A helical phenylalanine, lying beside the edge of a β-strand and ringed by charged side chains, marks this site on the UPF0102 protein IMSAGC003_01390 from Eubacteriales. All structures here are computer models, and all binding effects are predictions from scoring them, not measurements.

Target sequence: MNRRRVGADKECLAAAFLESRGVSILERNYRSRSGEIDLVGRDGEYLVFIEVKYRAGVRMGHPEEAVGYAKQKQICRVADYYRLVRQLPVQTAIRYDVVAIEGEEIRWVKNAFPHHYR

Starting 64-residue minibinder: MLNFSEFKVFVELEPDGSAVVLLFIKDPDDEDGGEWEVALEQSFDNKKDAKEFKEKLKEFVKSL

Binder strand 1 pairs with the target strand through backbone hydrogen bonds from binder V11 and L13, while binder F10, L22, F24 and W36 rest against the target helix. Each trial modifies the parent sequence, the best design up to that point.

## Trial 1

G34R/E35K/K51R ranks level with the starting design. Binder loop residue 35 gives up its salt bridge to target R28, and its neighbour R34 only grazes target C12. On the binder helix, arginine at 51 bridges to target E105 as lysine does. The parent sequence stays.

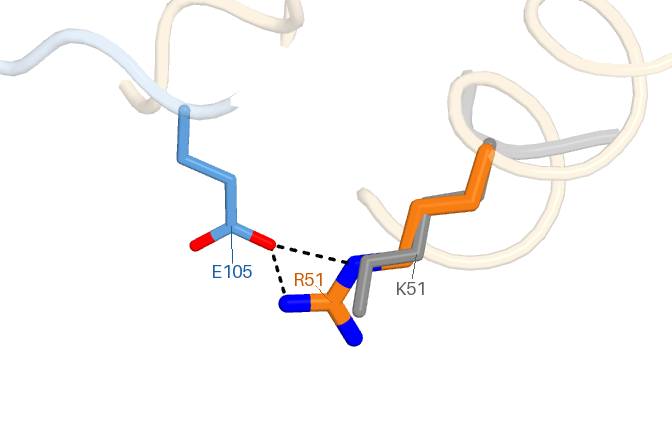
K51R beside target E105, with the old side chain gray, the new one orange and target residues blue. Dashes in these pictures mark polar contacts in a single prediction; the text counts only contacts that most of the models share.

## Trial 2

With V9R/L13I/W36R, the modelled interface deteriorates sharply. No reliable pose emerges, so the new contacts are unknown. In the parent sequence, W36 on strand 3 covers target D9, C12 and L13. Arginine may suit this partly nonpolar patch poorly, although the strand 1 replacements could also be responsible.

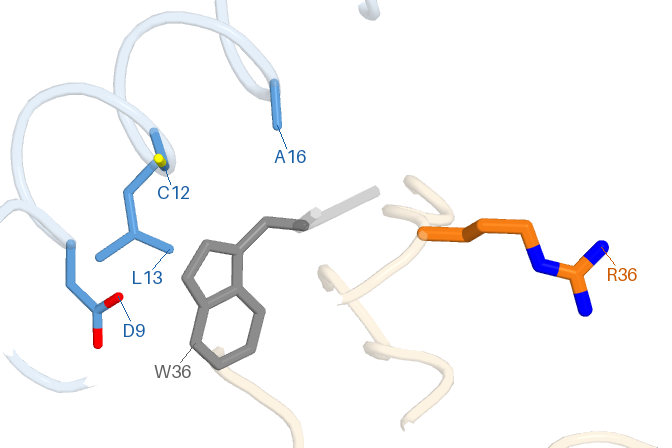
W36R laid onto the earlier design's pose, with target D9, C12, L13 and A16.

## Trial 3

F10L/G33P/W36F leaves predicted binding essentially unchanged and is not adopted. Leucine at binder position 10 retains target E104 and I106 but no longer reaches L13, I101 or E105. Binder F36 still covers target C12 and L13, and loop residue 33 has no partner. These smaller hydrophobic side chains appear adequate.

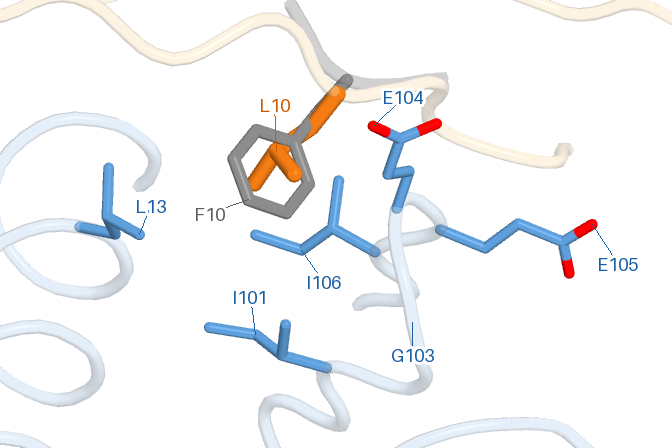
F10L among target L13, I101 and G103 to I106.

## Trial 4

K8F/L13N/P28W is equivalent by the score, so the parent sequence stands. Binder F8 adds contact with target V6, while loop residue 28 stays unengaged. Binder N13 hydrogen-bonds to target E105, giving up leucine's packing and the backbone bond to target I106. These losses are either inexpensive or offset.

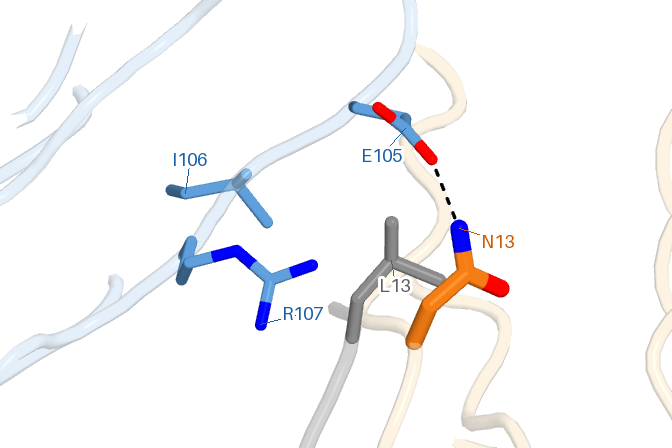
L13N next to target E105, I106 and R107.

## Trial 5

L13R/E41N/K54N is predicted to impair binding. Binder R13 gains a salt bridge to target E105 but sits near the likewise positive target R107. The neutral asparagines, on strand 3 and the helix, lose the bridges to target R21 and E104. Poorer charge matching is a plausible cause.

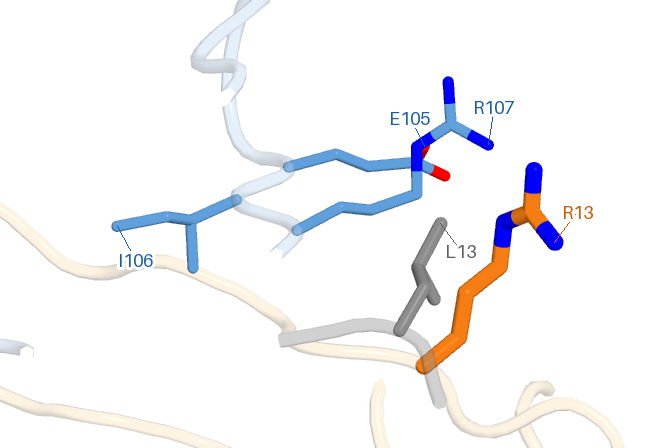
L13R with target E105, I106 and R107.

## Trial 6

V20E/L22Y/K26Q, all on binder strand 2, ranks lower. Y22 still meets target F17, but E20 finds no stable partner and Q26 loses the salt bridge to target D9. Although binder E14 gains a bridge to target R21, binder L13 loses its packing and backbone bond, suggesting disturbed strand pairing.

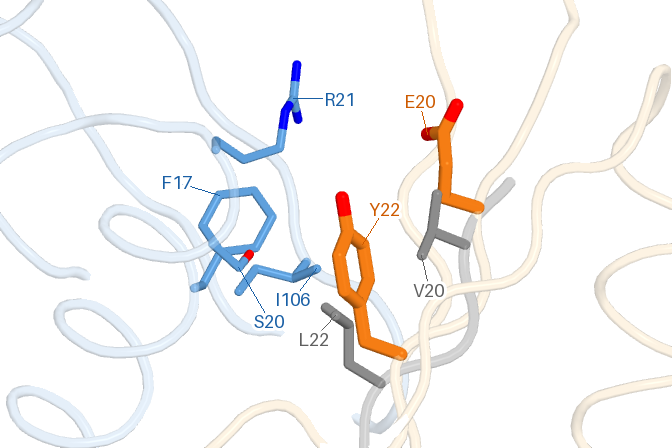
L22Y and V20E facing target F17, S20, R21 and I106.

## Trial 7

V11I/E12R/D29Y is far inferior by the score and cannot be placed with confidence. In the parent sequence, E12 on strand 1 lies against target F17 and I106 and pairs with target R21. Arginine would turn that attraction into repulsion, a likely cause, though the accompanying strand and loop replacements may contribute.

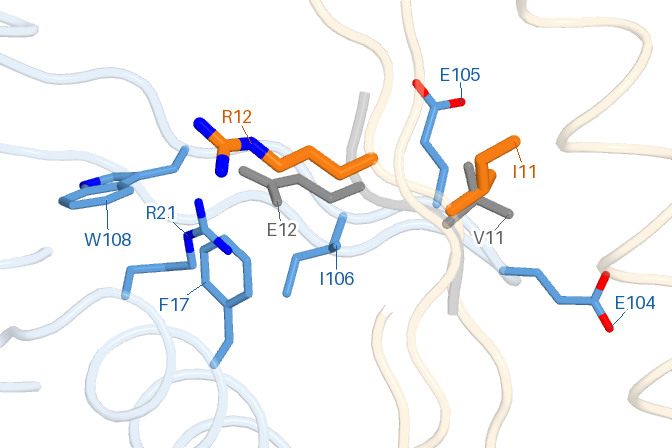
E12R and V11I with target F17, R21, E104 to I106 and W108.

## Trial 8

With D30S/E37I/K51R, the modelled interface improves, and this variant becomes the parent sequence. The contacts do not explain the gain: binder loop residue 30 remains unengaged, residue 37 still only skims target A16, and residue 51 keeps its bridge to target E105. Isoleucine's preference for β-structure might steady strand 3.

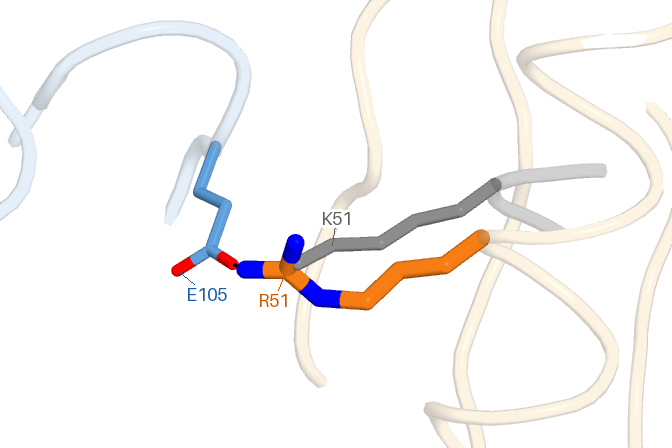
K51R opposite target E105.

## Trial 9

F10K/E12M/L22A ranks far below the new parent sequence. Binder K10 hydrogen-bonds to the backbone of target G103 but lacks the ring's contact with target L13 and I101. Binder M12 touches target F17 and I106 yet cannot form a salt bridge with R21, and A22 offers target F17 less surface. Lost packing and lost charge pairing probably combine.

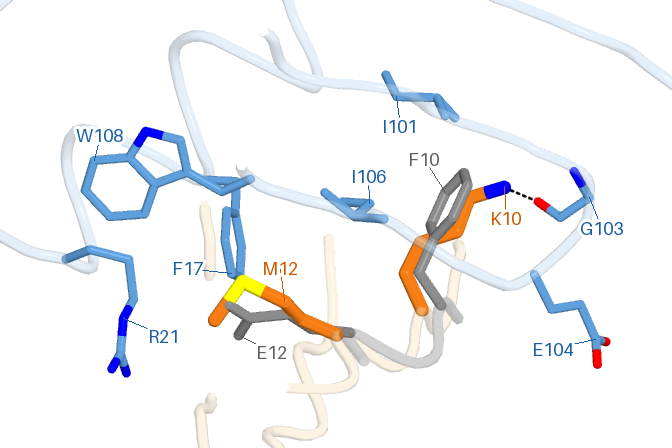
F10K and E12M near target F17, R21, G103, E104 and I106.

## Trial 10

The modelled interface deteriorates with F10V/E12L/D32Q. Binder V10 keeps only target E104 and I106, L12 exchanges the bridge to target R21 for contact with I106, and loop residue 32 stays free. Because the tolerated leucine at 10 has the same partners as valine, the missing bridge is the stronger suspect.

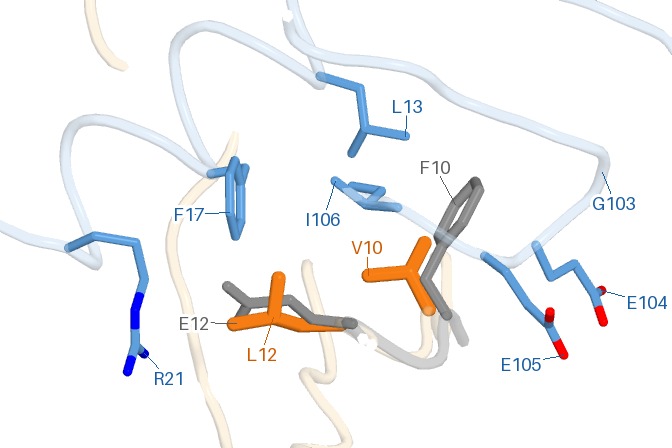
F10V and E12L with target L13, F17, R21, E104 and I106.

## Trial 11

F10I/E12R/L13F is predicted to impair binding severely, and no dependable pose results. In the parent sequence, these strand 1 side chains span the target surface from L13 and F17 to R107. As in trial 7, a positive charge facing target R21 may contribute, but its effect is not isolated.

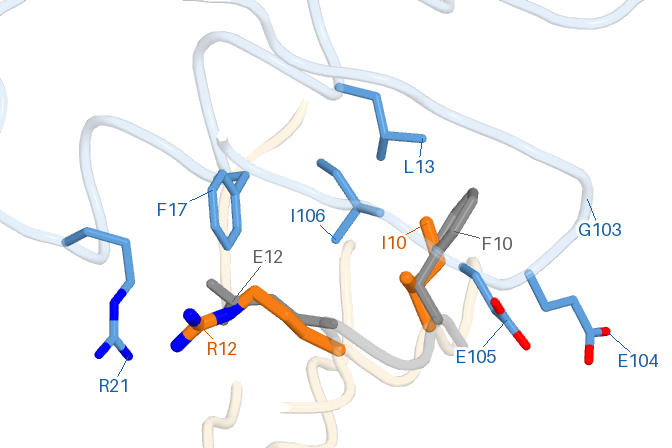
F10I and E12R alongside target L13, F17, R21 and G103 to I106.

## Trial 12

F10A/L22I/E41I ranks much lower, with its placement uncertain. Alanine removes the binder ring that contacts target L13, I101 and I106, isoleucine at 22 reshapes the side chain facing target F17, and I41 cannot pair with target R21. Any of these could matter.

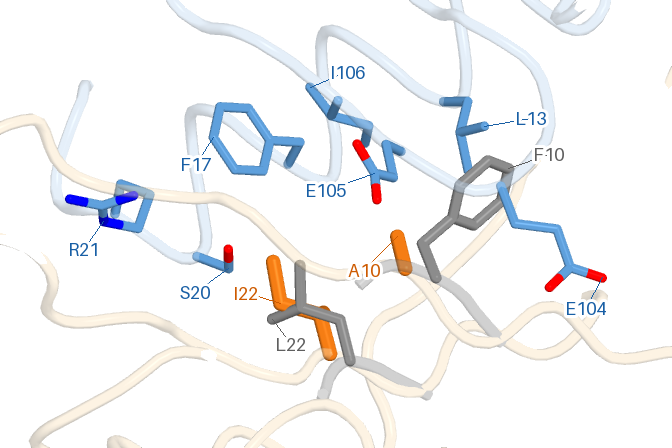
F10A and L22I with target L13, F17, R21 and I106.

## Trial 13

G34N/Q42E/K47R scores about the same as the parent sequence, which is retained. Binder N34 brushes target C12 as glycine does. Binder positions 42, on strand 3, and 47, on the helix, have no lasting target contact before or after, consistent with the neutral result.

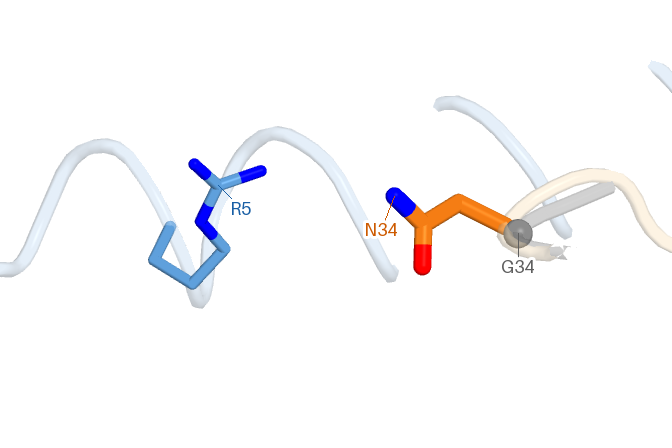
G34N near target R5.

## Trial 14

V20D/G34R/E41S is superior by the score and is carried forward. On binder strand 2, D20 forms a salt bridge with target R21, which valine hardly reaches, while S41 holds the same arginine by a hydrogen bond instead of a salt bridge. Binder R34 lies against target R5 despite their like charges. Since G34R also occurs in the neutral trial 1, the rearrangement around R21 is the likelier source of the gain, though no variant isolates it.

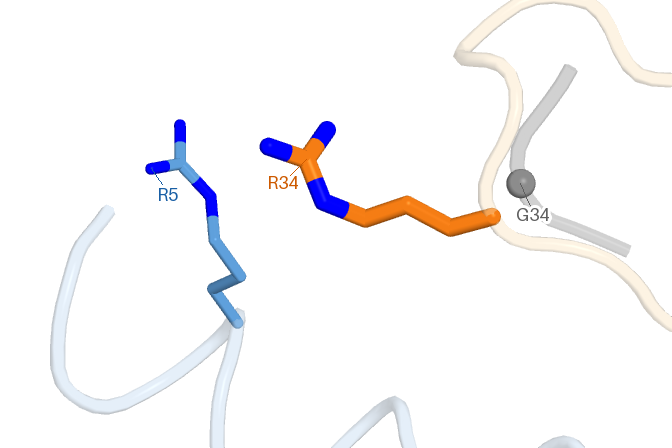
G34R beside target R5.

## Trial 15

The modelled interface holds steady with V11L/K26R/E35K, and the parent sequence is kept. Binder L11 preserves the backbone bonds to target E104 and I106. Binder R26 gains a bridge to target D9, whereas K35 turns the bridge to target R28 into a like-charge encounter, so the effects may cancel.

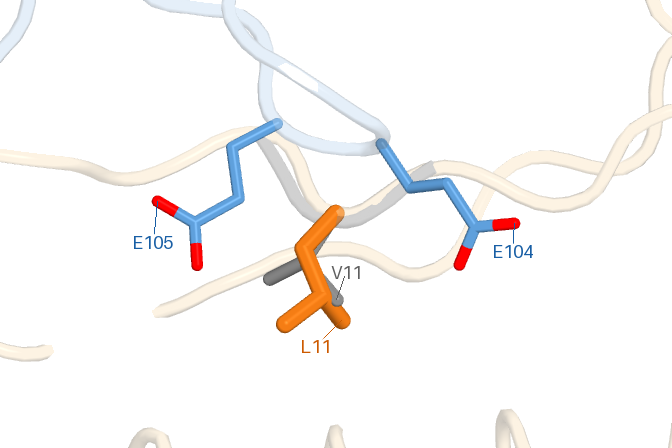
V11L next to target E104 and E105.

## Trial 16

V9Y/F10Y/F24G is greatly inferior by the score and yields no trustworthy pose. In the parent sequence, F24 on strand 2 covers target L13, A16, F17 and I106. Glycine would leave a gap there and could weaken the binder sheet, although the tyrosines on strand 1 may share responsibility.

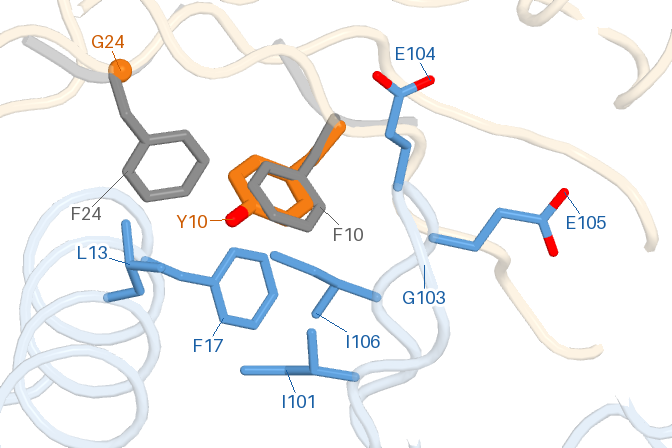
F10Y and F24G with target L13, F17, I101 and G103 to I106.

## Final design and site preferences

The best design is the trial 14 variant, which carries V20D/D30S/G34R/E37I/E41S/K51R. It ranks far above the start, and its interface is confidently predicted.

Final sequence: MLNFSEFKVFVELEPDGSADVLLFIKDPDSEDGREWIVALSQSFDNKKDAREFKEKLKEFVKSL

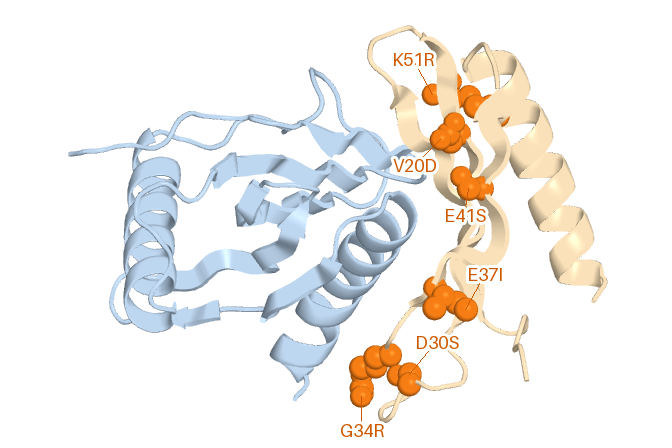
The final complex, with the target pale blue, the binder pale orange and side chains that differ from the start as orange spheres.

The predictions favor a binder strand that pairs with target E104 and I106 through the backbone at positions 11 and 13. Beside it, bulky hydrophobic residues at binder 10, 22, 24 and 36 cover the patch formed by target C12, L13, F17 and I106. Leucine at 10 and phenylalanine at 36 are tolerated.

Around this core, the favored designs complement the target's charges. Binder E12, D20 and S41 surround target R21 with acids and a hydroxyl, while basic residues at binder 51, 54 and 58 meet target E104 and E105.

Because replacements always come in groups, the cautions are inferences. Every variant lacking binder E12 ranks lower, and both with arginine there rank far lower. The predictions also argue against very small residues at binder 10, 22 or 24, and against positive charge at 10, 13 or 36.